Engineer: The target is replication protein RepA from Candidatus Aenigmatarchaeota archaeon: MFALRYIPKKISEINSKTDSRIAIVGKVIEQGENSFVLEDDSGKVEIESEEEVELNKTVRVFCSLTENQLKADIVQSLNGFDLNLFNKVKELYNKAGV

The starting antibody Fv, numbered sequentially along each chain, is: VH: QVQLQQSGPGLVKPSQTLSLTCAISGDSISSSKGRWNWIRQSPSRGLEWLGRIYYKSEWVNDYALSVKSRITINPDTSKNQFSLQLNSVTPEDTAVYYCARRERGSGYSPGIWGQGTLVTVSS VL: DIQMTQSPSSLSASVGDRVTITCRASQTIVLYQAWYQQKPGKAPKLLIYAIDNLASGVPSRFSGSGSGTDFTLTISSLQPEDFATYYCQQNLLRYTFGQGTKVEIK

Predicted structure:
């Protein structure tokens, strides 16, 4: 499988001068017509998208940044995934027999 | 070159409906790149975005929360215009009203503005 | 919504002065911040978009900078036609504007 390389970033780490392909994980907090607003623990950003995404969904967005605008290349739903629960289960396994 | 020309009455009585029209030249109101906004300016509230209309397979409206219950923005494709209607006005709605076009490639900033229309709400 | 707070509300300056106007947002803004110039009786004119990009036809003495919540408009050498009111704006979905900064002749 040949995939473009996307650099994972927090929203506050986005640099419009140096970034071109980035991946952002966050919650969809607003739906515009050709865009949506994504929020993580560091900020909010509008992402242009031809795809509609439901409000309150957690997504990973693979973005192209051109002309100071973020465009979604791929929107991957992470709905139902609980990272906190996954990490807690992993910690319990690591402490087995304690 | 895209230009916006506003029209409408400058005096409206309290509790009535404010109505303004913005005529577009040099572009189509149904252009996939056009976003058609209404913004007003008053001494008490400064510059305040009211809402927008645009075409994406169908007509879409976005309204500011502060006026959502009273505002309507409609297209008129045959005249290449869009309108503002604001119901149940009070003197606090006295302002200069602008239509403005948002452009892709300018960071979503409105770069093309109508000439402005002073609307006074007075008994 | 994101509040934009400008400083100062007004300033007096002479032709040739370097003028700096600041704007603070109530939340982090990554890309969608702009500056406008407005003269009496006229509509606002876009100067700077996406933090630091000059709009078409805007002289190079105007520049924008900033990140996070703090943004700055700079006029490197004030000209007679630059006496006006300046507004900062954020345009993340629902636009909000600062209260304005009036630049007056000293």

Analyst: All structures and binding effects here are computed predictions, not experimental measurements.

Engineer: What does heavy Arg104Ser + heavy Tyr108Lys + light Leu31Phe + light Leu93Ala do?

Analyst: It is predicted to destabilize the complex, so the start remains the working design. There, heavy Tyr108 rests on target Gln69, light Leu31 on target Leu70, and light Leu93 on target Glu30, Val37 and Glu46. Alanine might leave that patch uncovered, but the variant has no reliable pose, and no single mutation can be blamed.

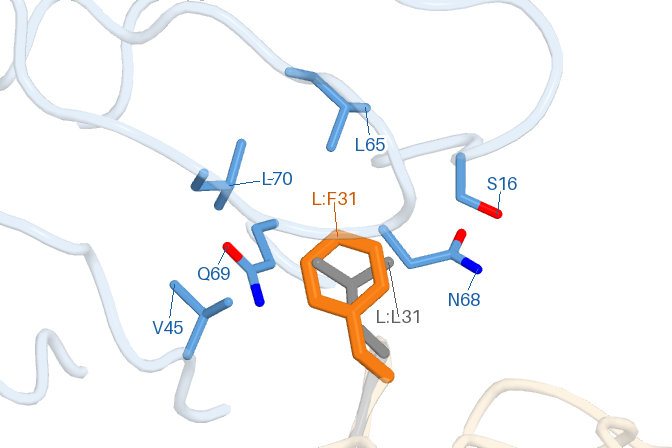
Light Leu31Phe, with the old side chain gray, the new one orange, and target residues including Val45, Leu65 and Leu70 blue. Dashes in these pictures mark polar contacts in a single prediction; some don't hold up in repeat predictions, and the text doesn't count them.

Engineer: How about heavy Arg104Gly + light Leu31Ile + light Leu92Thr + light Leu93Met?

Analyst: This step is predicted to be deleterious and is dropped. The original leucines all lie against the target, with light Leu92 covering target Val37, Val45 and Glu46. A shorter, more polar threonine may suit those valines poorly, though the new contacts are too uncertain to read.

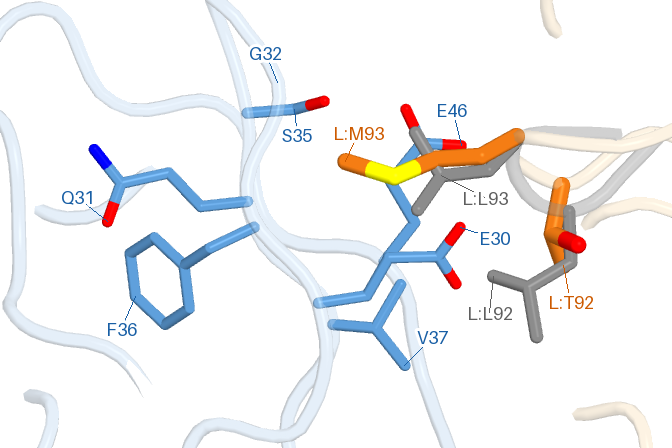
Light Leu93Met and Leu92Thr with target residues including Glu30, Val37 and Glu46.

Engineer: And heavy Tyr108Asp + light Thr28Tyr + light Tyr32Glu + light Ala50Leu?

Analyst: The set is predicted to destabilize the complex and is not kept. Light Tyr32 lies against target Val45 and Glu46 and hydrogen bonds to the latter's backbone. Glutamate there could be repelled by target Glu46, but without a dependable pose that is conjecture.

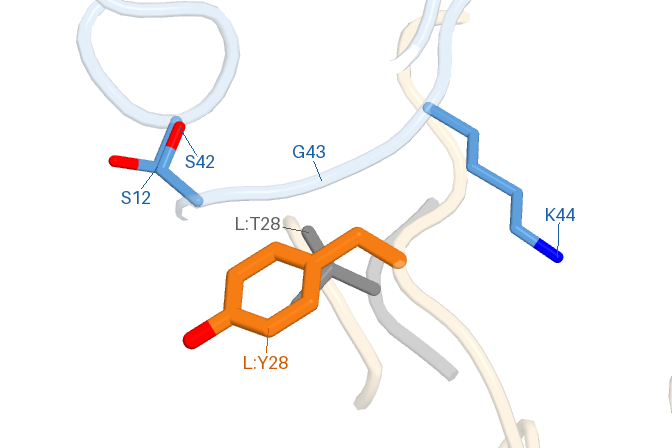
Light Thr28Tyr laid onto the earlier design's pose, with target Ser12, Ser42, Gly43 and Lys44.

Engineer: What comes of heavy Gly105Thr + heavy Tyr108Asn + light Tyr32Trp + light Leu92Asp?

Analyst: The predicted effect is deleterious, and the working design stands. Aspartate puts a charge where light Leu92 meets target Val37, Val45 and Glu46, plausibly a poor match for both the valines and the acid. The variant cannot be placed with confidence, so the cause stays open.

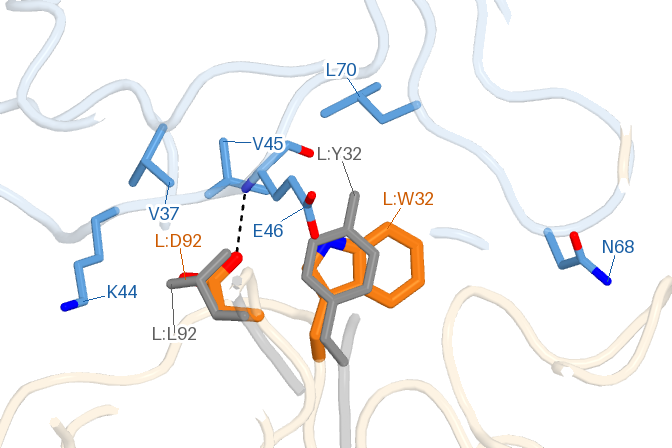
Light Tyr32Trp and Leu92Asp with target residues including Val37, Val45 and Glu46.

Engineer: What about heavy Val60Tyr + light Leu31Phe + light Tyr32Asn + light Asn91Met?

Analyst: This is predicted to stabilize the complex greatly and becomes the working design. Where light Leu31 meets only target Leu70, phenylalanine also reaches target Ile14, Ser16, Val45 and Asn68, apparently filling a largely hydrophobic pocket. Heavy Tyr60 adds target Asn34 to the existing contact with target Glu33. Light Asn32 gives up the tyrosine's packing and hydrogen bond, while light position 91 stays marginal. Light Leu31Phe also appears in an earlier losing set, so its company seems to matter.

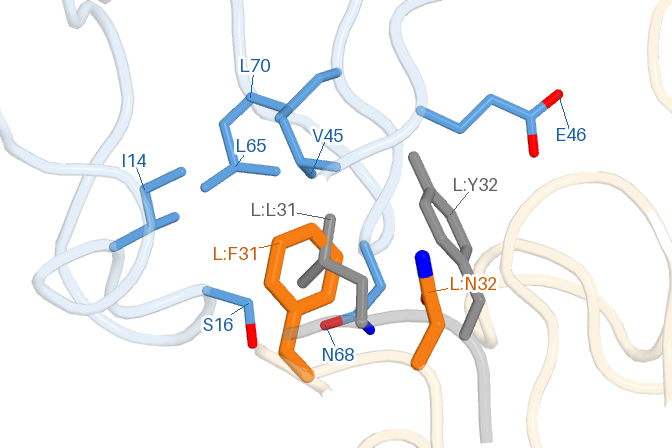
Light Leu31Phe and Tyr32Asn with target residues including Ile14, Val45, Asn68 and Leu70.

Engineer: How does heavy Arg52Phe + heavy Tyr60Asn fare?

Analyst: The pair is predicted to be deleterious and is discarded. Heavy Arg52 forms a salt bridge with target Glu46, and heavy Tyr60 leans on target Glu33 and Asn34. Neither replacement holds a lasting contact, and the pose moves. Removing a positive charge that faces this acidic surface may be part of the cost.

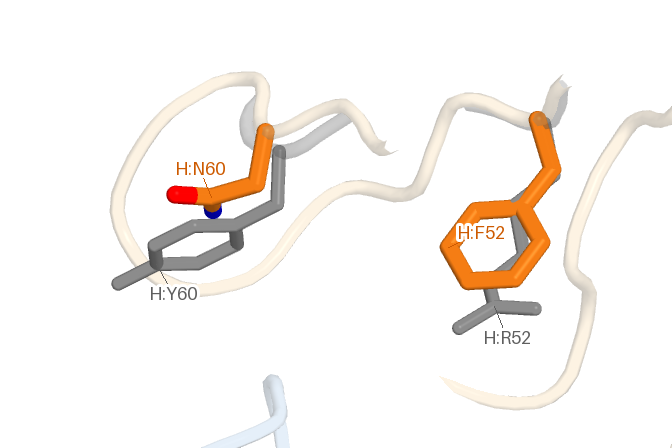
Heavy Tyr60Asn and Arg52Phe, with the old binder laid onto the new pose and no target residue near enough to draw.

Engineer: And heavy Arg35Ala + heavy Arg104Ser?

Analyst: These mutations are predicted to be beneficial, and both carry forward. Heavy position 35 trades a salt bridge with target Glu48 for packing against target Glu33. Heavy Ser104 makes a backbone hydrogen bond to target Gln69, where arginine has no consistent partner. The binder repositions, bringing heavy Tyr54 against target Gln31, Gly32 and Glu33. Smaller side chains may allow a fit that outweighs the lost salt bridges.

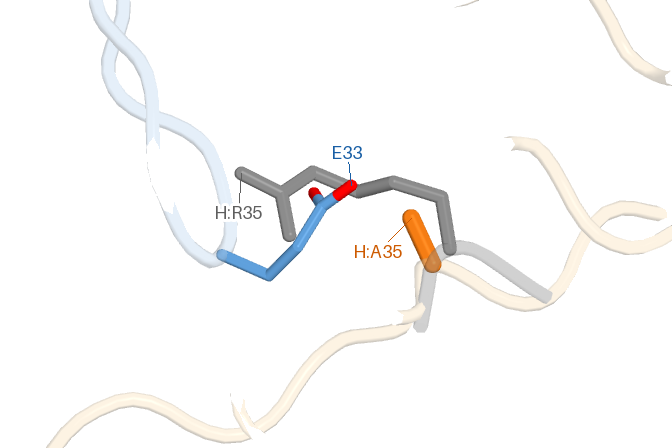
Heavy Arg35Ala beside target Glu33, with the old binder laid onto the new pose.

Engineer: What happens with heavy Tyr55Asn + heavy Ser57Gly + heavy Tyr108Gly + light Leu92Val?

Analyst: The step is predicted to destabilize the complex and is set aside. The glycines remove heavy Ser57's hydrogen bond to target Glu52 and heavy Tyr108's contacts with target Asn34, Ser35, Glu46 and Glu48. Light Val92 retains target Val37 but no longer reaches target Lys44, Val45 or Glu46. Reduced coverage is a likely cause, although the pose also changes.

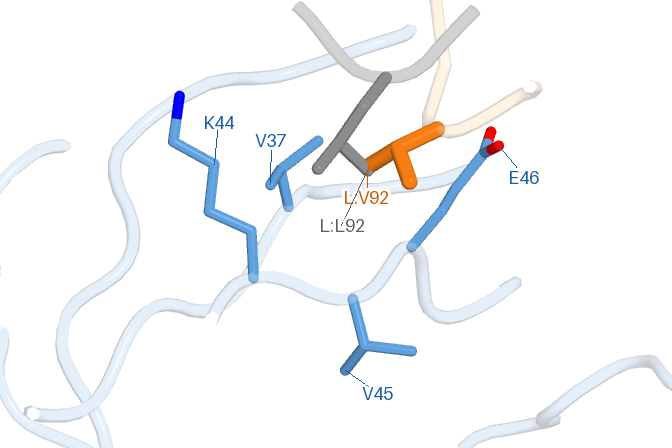
Light Leu92Val with target Val37, Lys44, Val45 and Glu46.

Engineer: What of heavy Ser32Asn + heavy Tyr108His + light Asn53His + light Leu92Gln?

Analyst: It is predicted to be strongly deleterious, leaving the working design unchanged. The mutations replace the well-engaged heavy Tyr108, light Asn53 with its hydrogen bond to the backbone of target Glu67, and light Leu92 on the target's valines. Polar glutamine may suit that patch badly, but no trustworthy pose is available to show it.

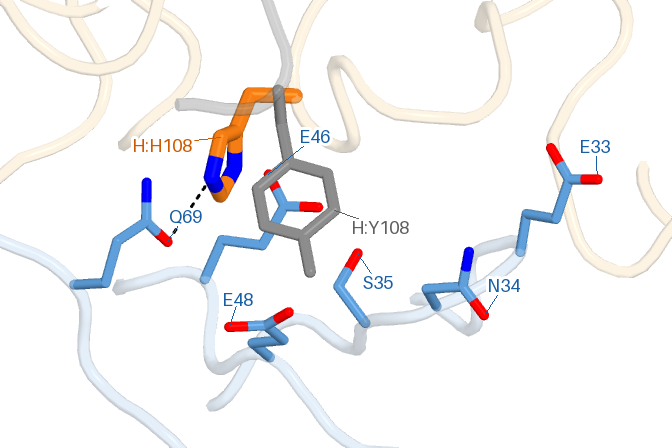
Heavy Tyr108His with target residues including Asn34, Ser35, Glu46 and Glu48.

Engineer: How about heavy Tyr54Arg + heavy Tyr108Arg?

Analyst: Together they are predicted to destabilize the complex, so neither is kept. Heavy Arg54 and Arg108 form salt bridges with target Glu48 and Glu46, respectively. However, the tyrosines' contacts from target Gln31 through Ser35 disappear, and heavy Arg102 loses its own bridge to target Glu46. Complementary charge apparently fails to repay what it displaces.

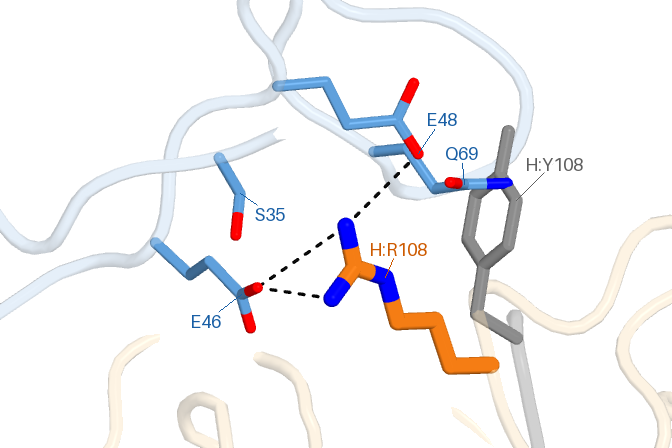
Heavy Tyr108Arg with target Ser35, Glu46, Glu48 and Gln69, the old binder laid onto the new pose.

Engineer: And heavy Gly34Val + light Met91Asn?

Analyst: This pair is predicted to be beneficial and enters the working design, restoring the original light Asn91. Before and after, heavy position 34 only grazes target Glu33, and light position 91 target Glu46, so their contacts do not explain the result. The effect may be indirect: heavy Lys33 gains packing with target Asn34 and a salt bridge with target Glu50, although heavy Tyr108 loses a hydrogen bond to target Asn34.

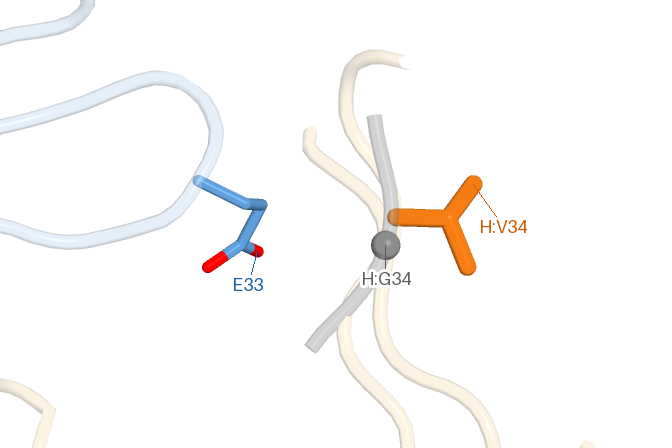
Heavy Gly34Val beside target Glu33.

Engineer: What follows from heavy Arg52Leu + heavy Gly107Ser + light Ala50Ser + light Leu92Ala?

Analyst: This step is predicted to destabilize the complex severely and is rejected. Leucine cannot reproduce heavy Arg52's salt bridge, now with target Glu30, and alanine is probably too short to span target Val37, Lys44, Val45 and Glu46 as light Leu92 does. Both explanations are tentative, since the variant's placement is uncertain.

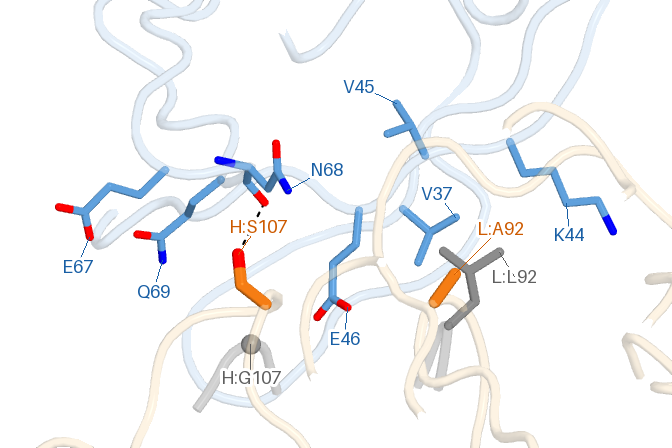
Light Leu92Ala and heavy Gly107Ser with target residues including Val37, Val45, Glu46 and Gln69.

Engineer: What does heavy Tyr54Phe + heavy Glu58Lys + heavy Tyr108Pro + light Asn53Lys do?

Analyst: It is predicted to stabilize the complex, and the whole set is adopted. Light Lys53 replaces a hydrogen bond to the backbone of target Glu67 with a salt bridge to its side chain. Heavy Lys58 just brushes target Glu52, where positive charge should be more welcome than negative. Heavy Phe54 stays against target Gly32 and Glu33 without the tyrosine's hydrogen bond. Heavy Pro108 makes no lasting contact, so the tyrosine there seems dispensable in this combination. Elsewhere, heavy Arg52 gains a bridge to target Glu33, while light Arg94 loses its bridge to target Glu30.

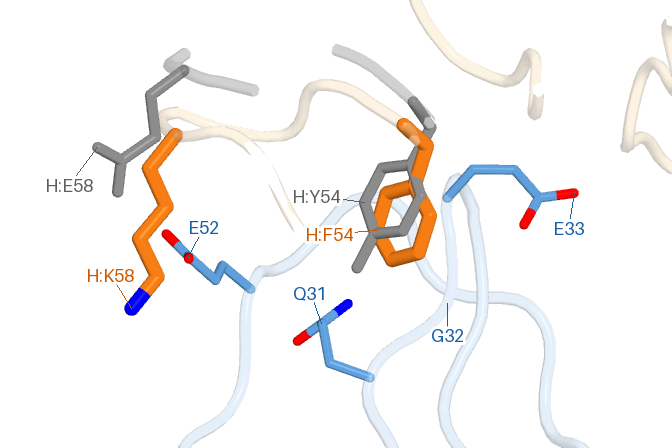
Heavy Tyr54Phe and Glu58Lys with target Gln31, Gly32, Glu33 and Glu52.

Engineer: How does heavy Lys56Thr + heavy Ser104Leu + heavy Ser106Arg + light Val30Leu fare?

Analyst: The set is predicted to be highly deleterious and is dropped. Heavy Lys56 hydrogen bonds to the backbone of target Glu33, Ser49 and Glu50. Threonine, apparently too short for that network, bonds to target Glu52 instead. Heavy Leu104 loses the serine's hydrogen bond to target Glu33, while light Leu30 keeps the valine's contacts. The lost polar interactions are the likelier cause.

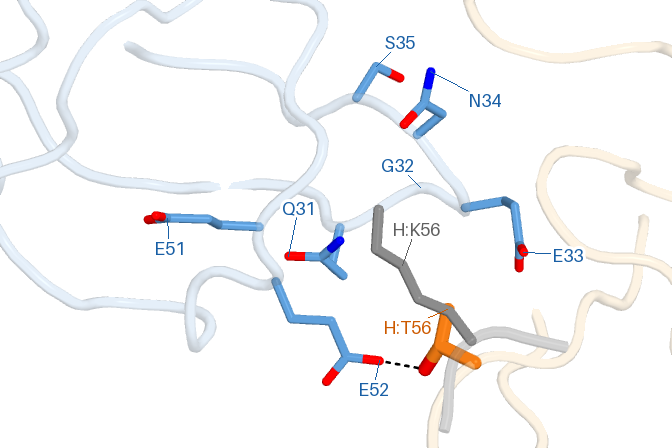
Heavy Lys56Thr with target residues including Gln31, Glu33 and Glu52.

Engineer: And heavy Lys56Arg + light Phe31Gln?

Analyst: The pair is predicted to destabilize the complex, so the working design stays. Heavy Arg56 still bonds extensively to the target's backbone, now at Gly32, Ser35, Ser49 and Glu51. Light Gln31 finds the backbone of target Glu46 and Leu70 but gives up the ring's packing with target Ile14, Ser16, Leu65 and Leu70. Hydrogen bonds may be a poor substitute for filling that pocket, though arginine could share the blame.

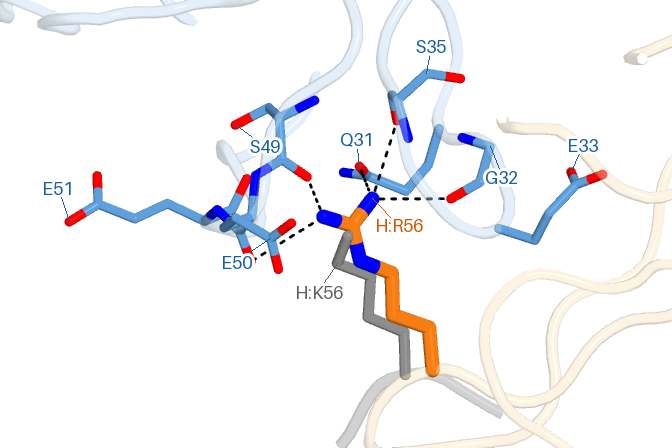
Heavy Lys56Arg with target residues including Gln31, Gly32, Ser35, Ser49 and Glu51.

Engineer: What about heavy Ser104Asn + light Leu92Ile?

Analyst: These are predicted to be deleterious, and neither is retained. Heavy Asn104 touches target Asn34 but loses the hydrogen bond and packing with target Glu33. Light Ile92 keeps only target Val37 from the leucine's patch, and heavy Arg52 loses its bridge to target Glu33. Either loosened site could account for the result.

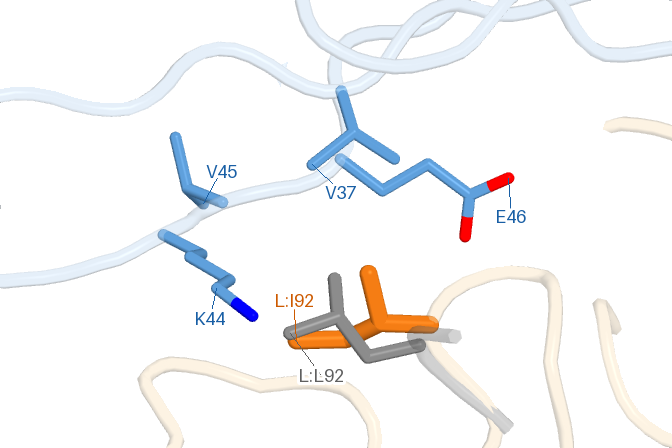
Light Leu92Ile with target Val37, Lys44, Val45 and Glu46.

Engineer: What happens with heavy Gly105Glu + heavy Ser106Arg + light Gln27Glu + light Leu92Ile?

Analyst: The step is predicted to be neutral and is not carried forward. Light Glu27 turns a hydrogen bond with target Lys44 into a salt bridge, perhaps offset by heavy Lys56 losing contacts with target Gln31 and Glu33. Heavy Glu105 and Arg106 only skim the target. Here light Ile92 covers the leucine's whole patch, so its reach seems to depend on the accompanying mutations.

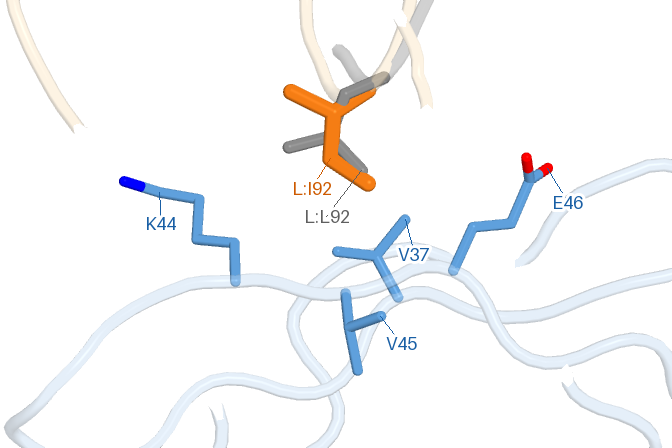
Light Leu92Ile beside target Val37, Lys44, Val45 and Glu46.

Engineer: Which design comes out best overall?

Analyst: The working design reached with heavy Tyr54Phe + heavy Glu58Lys + heavy Tyr108Pro + light Asn53Lys, predicted to form a far more stable complex than the start: VH: QVQLQQSGPGLVKPSQTLSLTCAISGDSISSSKVAWNWIRQSPSRGLEWLGRIFYKSKWYNDYALSVKSRITINPDTSKNQFSLQLNSVTPEDTAVYYCARRESGSGPSPGIWGQGTLVTVSS VL: DIQMTQSPSSLSASVGDRVTITCRASQTIVFNQAWYQQKPGKAPKLLIYAIDKLASGVPSRFSGSGSGTDFTLTISSLQPEDFATYYCQQNLLRYTFGQGTKVEIK

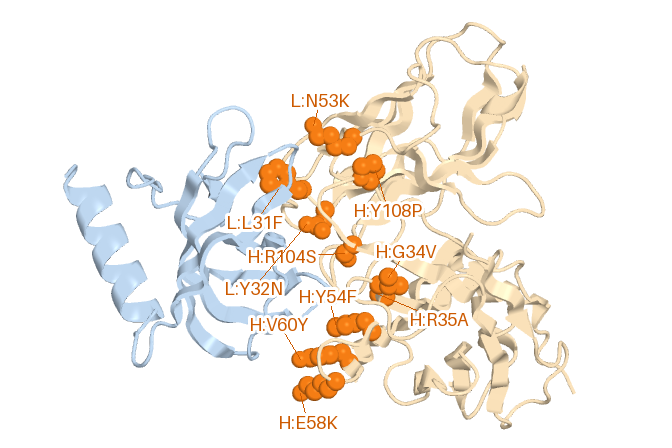
The whole final complex, with the target pale blue, the binder pale orange, and side chains that differ from the start as orange spheres.

Engineer: What does this target want from a binder?

Analyst: The predictions favor hydrophobic anchors on the light chain: aromatic Phe31 against target Ile14, Leu65 and Leu70, and Leu92 and Leu93 around target Val37. Isoleucine can be tolerated at light position 92, but every set with a smaller or polar residue there loses.

They also favor well-placed positive charges, with heavy Lys33 at target Glu50, heavy Arg52 at target Glu30 and Glu33, light Lys53 at target Glu67, and heavy Lys56 reaching the target's backbone. Around target Gln31 to Asn34, they prefer the heavy chain's aromatic Phe54 and Tyr60 alongside its small Ala35 and hydrogen-bonding Ser104.

They argue against making light position 31 polar, stripping the charge from heavy position 52, shortening heavy Lys56, or trading aromatic packing for arginine salt bridges. Since the mutations come in groups, each preference remains an inference.